Editing a nanobody against a Rubrivirga response regulator

The target is a response regulator transcription factor from an unclassified Rubrivirga, possibly just one domain of it: MLSSPHRVFLVEDHPVMREAYAALLATEPRLVLSQSVETAEEALDALRETPCDLVLTDLRLPGMSGVDLVRRLSEERPGLPALVISAHHEEVYARRALEAGAARFLPKQGLAARLVSVILEVLDEETPEAAFIASSGG

The starting nanobody, numbered sequentially rather than by an antibody scheme, is: DVQLVESGGGVVQPGGSLRLSCVASGYISSDWILGWYRQAPGKEREKVAHIFDFGLTTYADSAKGRFTISRDESKNTVYLQMNSLRPEDTAAYYCRAFDDIDRKDYWGQGTLVTVSS

Co-folded model of the target and the binder:
């Protein structure tokens, strides 16, 4: 009945925010924070060697942005969903993130109420049986 | 603007308890991260505890099991309940309110806690 938790990889440069995300993810036993890094460049290096089920990245990072990271991951890891989190709900940045291949773009306002459920939704969408079941209810 | 005012510090014997309060003047969103930090003489300021939305909390290793951070949104106040105090807890204690969305960072002026015989 129990399954292994899904591994979340976090990219966030602010130490207080890394702490906040870790605490939030720990409330959900189906999720585990497998690794966190401060930059997109570190993430690209680490993800070549480290399996994970979902990447969570801040839009605003030193160096390469979270959108640039997602674009690179879409090319290098095309089955790996990525969520981009931003300080503001700027539609221009949301569109750019989704066009780069992000599964979701999430504003930071109210994020604590939504993050875990959105992660689980995205992970469920990567299960073909779940998508097929949804089409059968007519 | 937000102003933070701490109170509740004082002199206490080892093993004693104190409750610190930090009252905010101005609006603080539930998305803000609130916390307590401390600075002993000659040392760098260090985190003691943070409280996030939905009552999620984190603690420095030195505080775990002895200190509890809590929040009363109706009073715009964050608390630090300190139990089993030790001489090494002697420090100025500062309230912090951090808004990551706008990168606003507010600190109180501090309240002194002295733990001595």
């Amino acid at each position: 009945m129990l399954s292994s938790p899904h591994r979340v990889f976090l990219v966030e440069d602010h130490p207080v925010m890394r702490e906040a995300y870790a605490a939030l993810l720990a409330t959900e036993p189906r999720l585990v924070l497998s690794q966190s890094v401060e930059t997109a460049e570190e993430a690209l290096d680490a993800l070549r060697e480290t399996p994970c089920d979902l990447v969570l990245t801040d839009l605003r990072l030193p160096g390469m942005s979270g959108v640039d990271l997602v674009r690179r991951l879409s090319e290098e890891r095309p089955g790996l969903p990525a969520l981009v989190i931003s300080a503001h709900h700027e539609e221009v940045y949301a569109r750019r993130a989704l066009e780069a291949g992000a599964a979701r773009f999430l504003p930071k306002q109210g994020l604590a109420a939504r993050l875990v459920s959105v992660i689980l939704e995205v992970l469920d969408e990567e299960t073909p049986e779940a998508a097929f079941i949804a089409s059968s209810g007519g | 603007d937000v102003q933070l005012v701490e109170s509740g510090g004082g002199v206490v014997q080892p093993g004693g308890s104190l409750r610190l309060s930090c009252v905010a003047s101005g609006y603080i969103s539930s998305d803000w991260i609130l916390g307590w930090y401390r600075q002993a003489p000659g040392k760098e300021r260090e985190k003691v505890a943070h409280i996030f939305d939905f009552g999620l909390t984190t603690y420095a290793d030195s505080a775990k099991g002895r200190f509890t951070i809590s929040r009363d949104e109706s009073k715009n106040t964050v608390y630090l309940q300190m139990n089993s105090l030790r001489p090494e807890d002697t420090a100025a204690y500062y309230c912090r309110a951090f808004d990551d969305i706008d990168r606003k960072d507010y600190w109180g002026q501090g309240t002194l806690v002295t733990v001595s015989s």

All structures and effects on binding described here come from computation, not experiment.

The first design combines H50Y in the binder's CDR2 with R103W in CDR3, and predicted affinity falls sharply. Originally, H50 lies against the target's V16 and hydrogen bonds to its E19, while R103 rests on the target's R60, close to the positive charges of both R60 and K108. With the two larger aromatics, no reliable binding pose emerges, so neither edit can be singled out. The starting design stays.

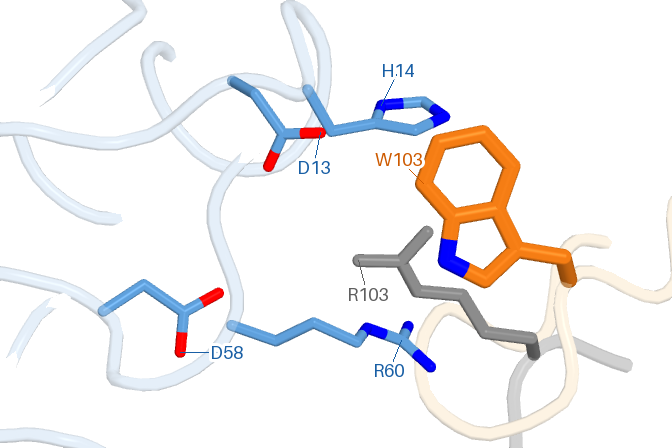
R103W beside the target's D13, H14, D58 and R60, with the old side chain gray, the new one orange and target residues blue. Throughout, dashed lines are the polar contacts of just the one model drawn; the text goes by what most predictions agree on, which may be fewer bonds.

L56V, in CDR2, is predicted to be harmless, with about the same result as the start. Leucine covers the target's helical residues A23, L24 and T27, whereas the shorter valine only grazes A23 and T27. That contact seems to contribute little. With nothing gained, the starting design remains the best design so far.

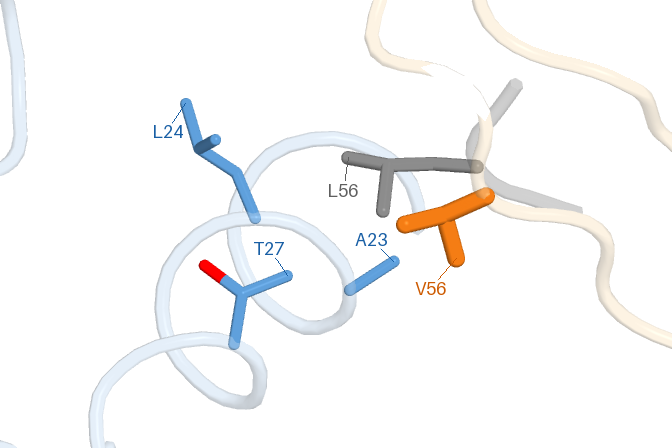
L56V with the target's A23, L24 and T27.

Making F98G and I101V together in CDR3 is predicted to destabilize the complex severely. F98 had covered the target's H14, V16 and M17, and I101 had met its A87, K108 and Q109. Both edits remove hydrophobic surface, and glycine also makes the backbone more flexible. The variant has no dependable pose, so the blame cannot be divided, and neither edit is kept.

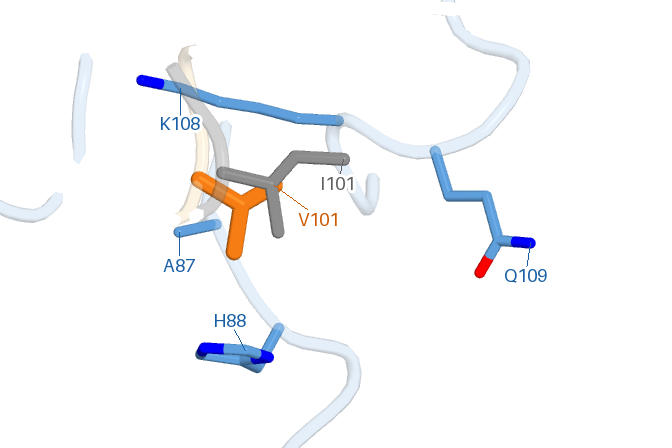
I101V, with the variant laid onto the earlier pose, near the target's A87, H88, K108 and Q109.

With R96M and R103Y, both in CDR3, the modelled interaction gets weaker. R96 only brushes the target's V16, and methionine finds no consistent partner. Y103 looks well placed, hydrogen bonding to the target's E12, D58 and K108 and lying against H14 and M17 as well. However, the binder's D100 loses its salt bridge to K108. That loss may outweigh the new bonds, though the paired edits leave the cause open. Both are dropped.

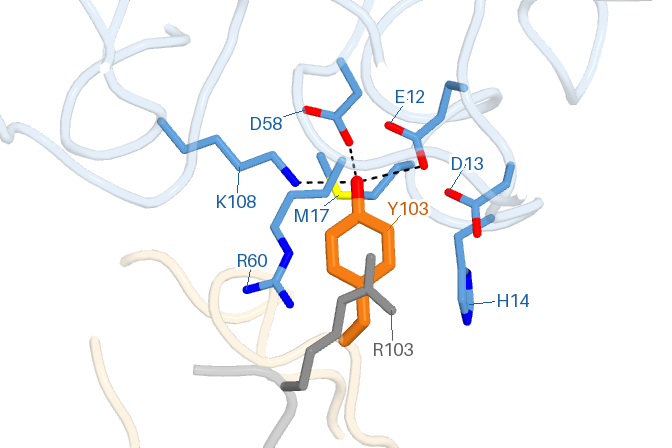
R103Y among the target's E12, D13, H14, M17, D58, R60 and K108.

For D31L in CDR1, the predicted effect is negative. Aspartate sits against the target's Q109 and hydrogen bonds to the backbone of G110. Leucine cannot make that bond and settles into no lasting contact of its own. Elsewhere, the binder's K47, F54 and I101 lose packing against E19, A113 and K108, respectively. The edit seems to give up a polar anchor for nothing in return, and the starting design stands.

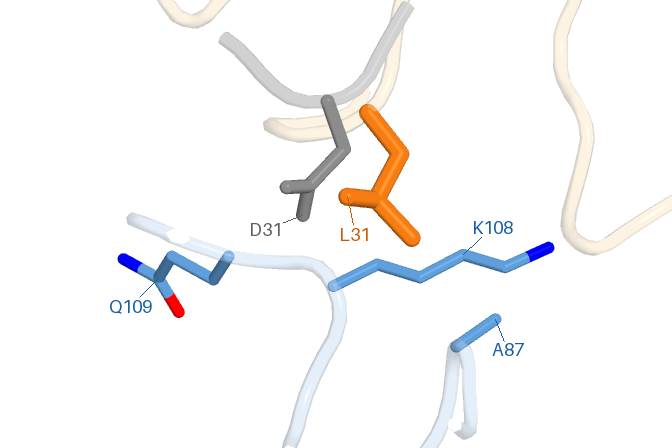
D31L, with the old binder laid onto the new pose, near the target's A87, K108 and Q109.

Pairing D31W with L56V is predicted to stabilize the complex. Tryptophan gives up the aspartate's contacts but spreads over the target's M17, Y21, K108, L111 and A112, a largely hydrophobic patch. The binder's S30 takes over the hydrogen bond to the G110 backbone, and its I33 gains M17 and A20, although K47 and F54 again lose packing against E19 and A113.

V56 still makes only glancing contact and was neutral alone, so tryptophan probably supplies the gain. Its broad ring apparently reaches a surface that leucine could not use. Both edits carry forward in what is now the best design so far.

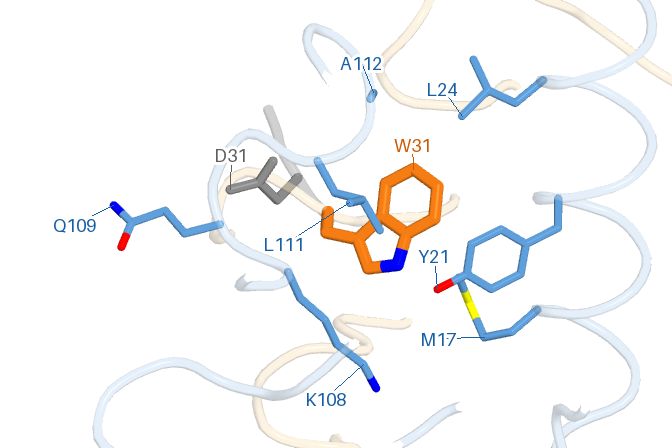
D31W with the target's M17, Y21, L24, K108, Q109, L111 and A112.

On that background, F54S in CDR2 is predicted to be harmful. Phenylalanine here lies across the target's A23, L24 and A112, while the small, polar serine just skims A112. The pose shifts, the binder's W31 loses L111 and A112, and S30 loses its bond to G110. This suggests that the ring both covers nonpolar surface and helps keep CDR1 seated. F54 stays.

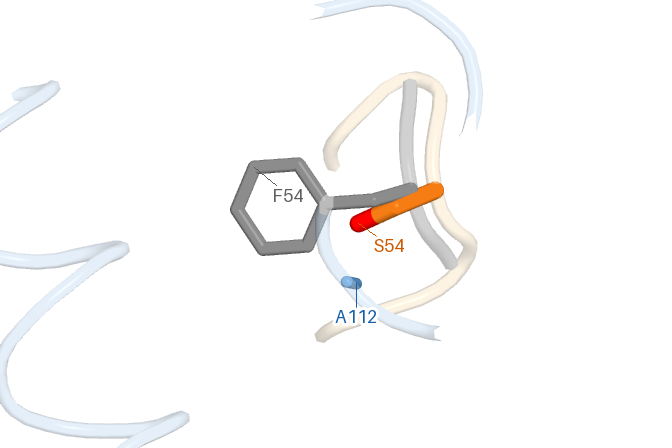
F54S, with the old binder laid onto the new pose, beside the target's A112.

Predicted affinity falls with I33L in CDR1. Isoleucine touches the target's V16, M17 and A20, but leucine retains only V16. The neighboring binder residue W32 picks up M17, A20 and L111, while W31 loses M17 and Y21 and the bond from S30 to G110 disappears. The two side chains are the same size, so moving the branch point away from the backbone probably rearranges the loop unfavorably. The edit is discarded.

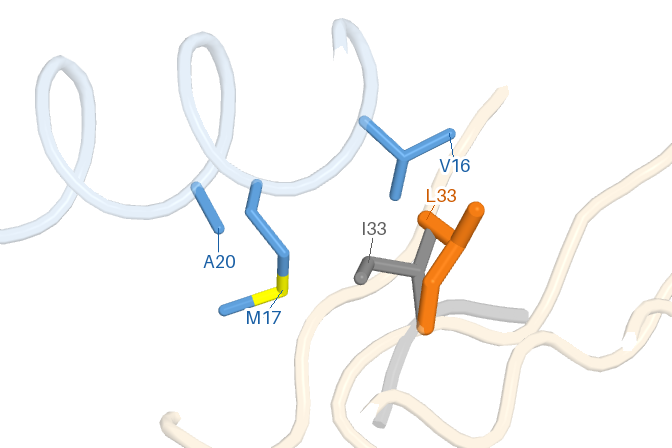
I33L with the target's V16, M17 and A20.

F52T in CDR2 makes the modelled interaction much weaker. The phenylalanine ring rests on the target's E19, A20 and A23, and threonine holds on to none of them. Alanines leave a shallow, nonpolar stretch on a helix, which a large flat ring can cover and a short polar side chain probably cannot reach. F52 is retained.

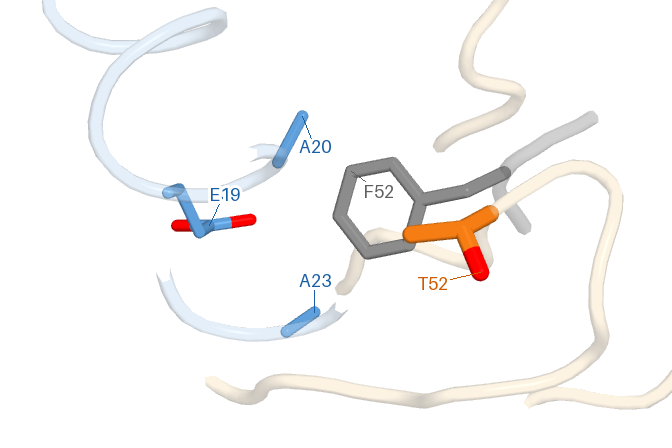
F52T with the target's E19, A20 and A23.

The edit F98T is predicted to destabilize the complex. In the best design so far, F98 contacts the target's H14 and M17, whereas threonine reaches only H14. Losing an aromatic ring against the methionine sulfur and its nonpolar chain is a plausible cost, and threonine is not adopted.

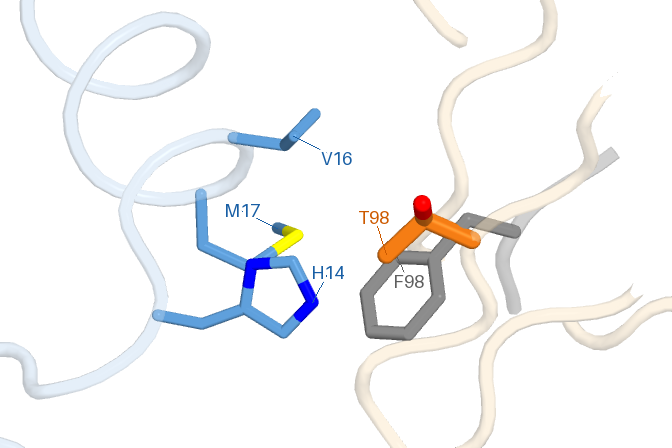
F98T with the target's H14, V16 and M17.

When H50K and R96F are made together, the predicted effect is strongly negative. Lysine forms a salt bridge with the target's E19 in place of histidine's hydrogen bond, but loses the contact with V16. Position 96 remains marginal, with phenylalanine only brushing V16. The binder's W31 also loses K108, and its I33 loses M17. Either edit could be responsible, but the new salt bridge does not rescue the pair, and both are left out.

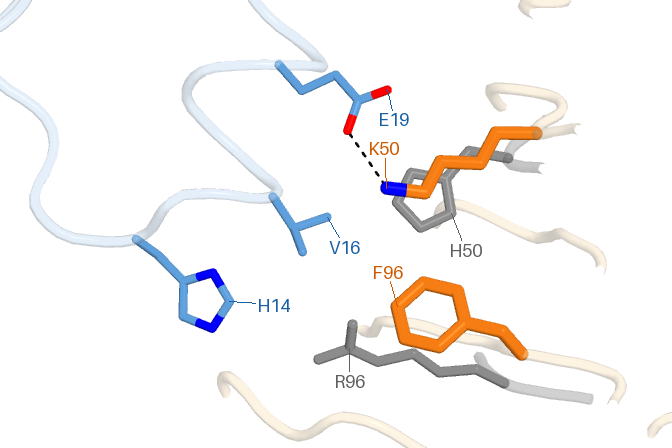
H50K and R96F with the target's H14, V16 and E19.

F98Y is predicted to be helpful. Tyrosine keeps the ring against the target's H14 and M17, and the differences show up elsewhere. The binder's D100 gains a backbone hydrogen bond with K108 while losing packing there. R103 trades a salt bridge with the target's E12 for packing against R60 and a hydrogen bond to its backbone, and I33 loses A20. The added hydroxyl has no evident partner, so the benefit may come from a resettled CDR3. With Y98 added, this becomes the best design so far.

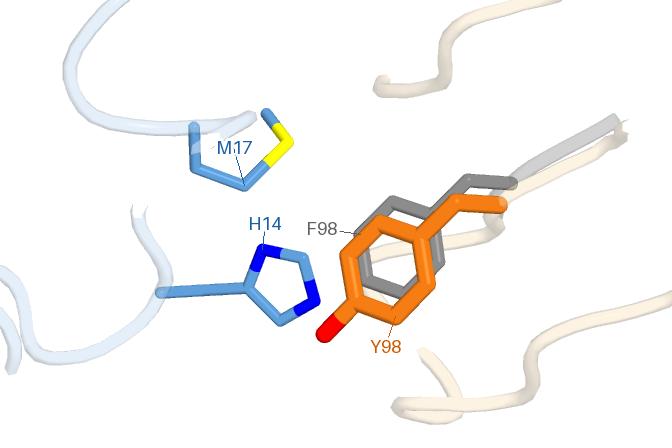
F98Y with the target's H14 and M17.

Combining D100Y and R103K in CDR3 is predicted to be very harmful. D100 has a salt bridge and a backbone hydrogen bond to the target's K108, while tyrosine merely lies against K108 and M17. R103 forms salt bridges with the target's D13 and D58 and bonds to the R60 backbone. Lysine, lacking arginine's broad hydrogen-bonding head, keeps only D13. Both edits thin out the same polar network, so their shares are unclear, and neither is taken forward.

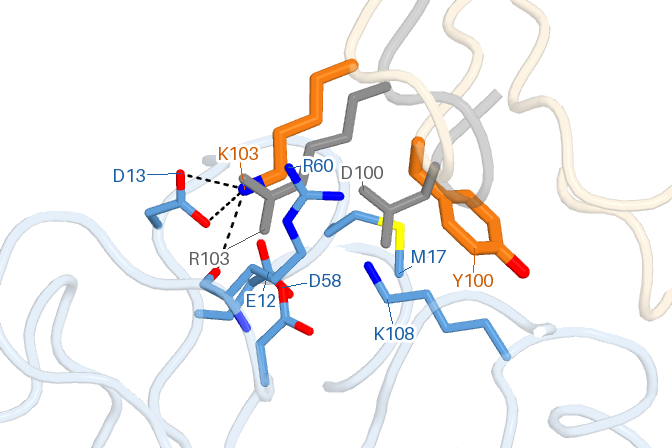
D100Y and R103K among the target's E12, D13, M17, D58, R60 and K108.

F54P makes the modelled interaction weaker. Proline keeps the target's A112 but lets go of A23 and L24. The binder's V56 moves onto A23 and K47 onto E19, while F52 loses E19. As with serine, a smaller residue seems unable to replace the ring's reach, and proline's backbone constraint may add to the cost. Phenylalanine remains.

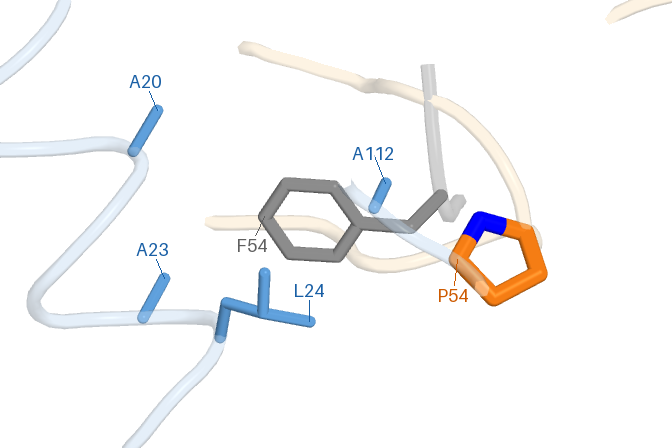
F54P with the target's A20, A23, L24 and A112.

With D100V alone, predicted affinity falls steeply. Valine still touches the target's M17 but has neither the salt bridge nor the backbone hydrogen bond to K108. Aspartate sits close to the target's acidic E12 and D58, so removing its charge might look attractive. This single edit suggests that the link to K108 is worth much more than any relief from repulsion. D100 is kept.

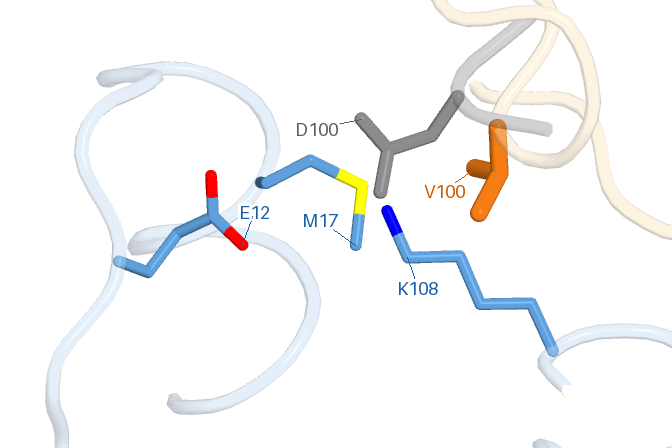
D100V with the target's E12, M17 and K108.

For I33V, the predicted effect is positive. In the design carrying Y98, isoleucine touches only the target's V16, whereas valine meets both V16 and M17. Valine keeps the branch next to the backbone that leucine lacked, and being a carbon shorter than isoleucine may let it sit more snugly. V33 is carried forward in the new best design so far.

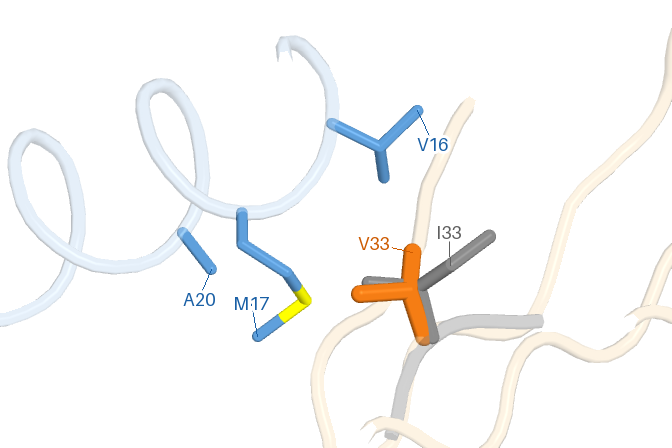
I33V with the target's V16, M17 and A20.

H50S is predicted to destabilize the complex greatly. Histidine both contacts the target's V16 and hydrogen bonds to E19, while serine only just reaches E19. The binder's K47 gains packing against E19, but S30 loses Q109 and W31 loses L24. A short hydroxyl side chain apparently cannot do either of histidine's jobs here, so H50 stays.

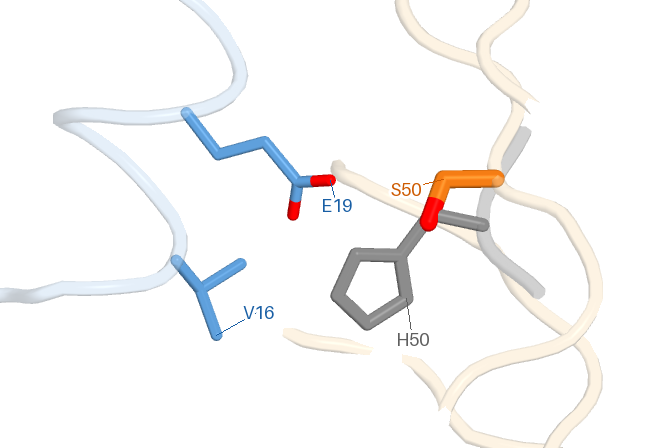
H50S with the target's V16 and E19.

The best design overall carries D31W, I33V, L56V and F98Y. It has a confidently modelled interface and is predicted to bind much more strongly than the start: DVQLVESGGGVVQPGGSLRLSCVASGYISSWWVLGWYRQAPGKEREKVAHIFDFGVTTYADSAKGRFTISRDESKNTVYLQMNSLRPEDTAAYYCRAYDDIDRKDYWGQGTLVTVSS

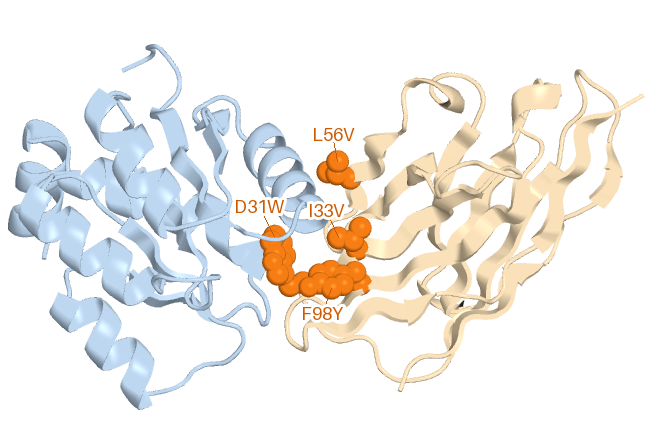
The whole final complex, with the target pale blue, the binder pale orange and side chains that differ from the start shown as orange spheres.

The predictions favor a binder that covers this target's nonpolar helical surface with aromatic rings. That means tryptophan at 31 against the target's M17, Y21, L111 and A112, phenylalanine at 52 over A20 and A23, and phenylalanine at 54 across A23, L24 and A112. At 98, tyrosine is preferred to phenylalanine against H14 and M17. Position 33 does best with compact valine beside V16 and M17, while 56 accepts leucine or valine.

Around that surface, the predictions favor specific polar partners. Histidine at 50 serves the target's V16 and E19, with the binder's K47 and T58 also bonding to E19, and S30 holds the G110 backbone. Aspartate at 100 pairs with the target's K108. Arginine at 103 reaches D13, D58 and R60, although it, R96 and I101 were only changed alongside other edits, so their individual importance is less certain.

The edits to avoid, by these predictions, are small residues in place of the rings at 52, 54 and 98, leucine at 31 or 33, and replacements for H50 or D100. A nearby like charge is not reason enough to remove a residue, and a new hydrogen bond or salt bridge need not help when established contacts are lost with it.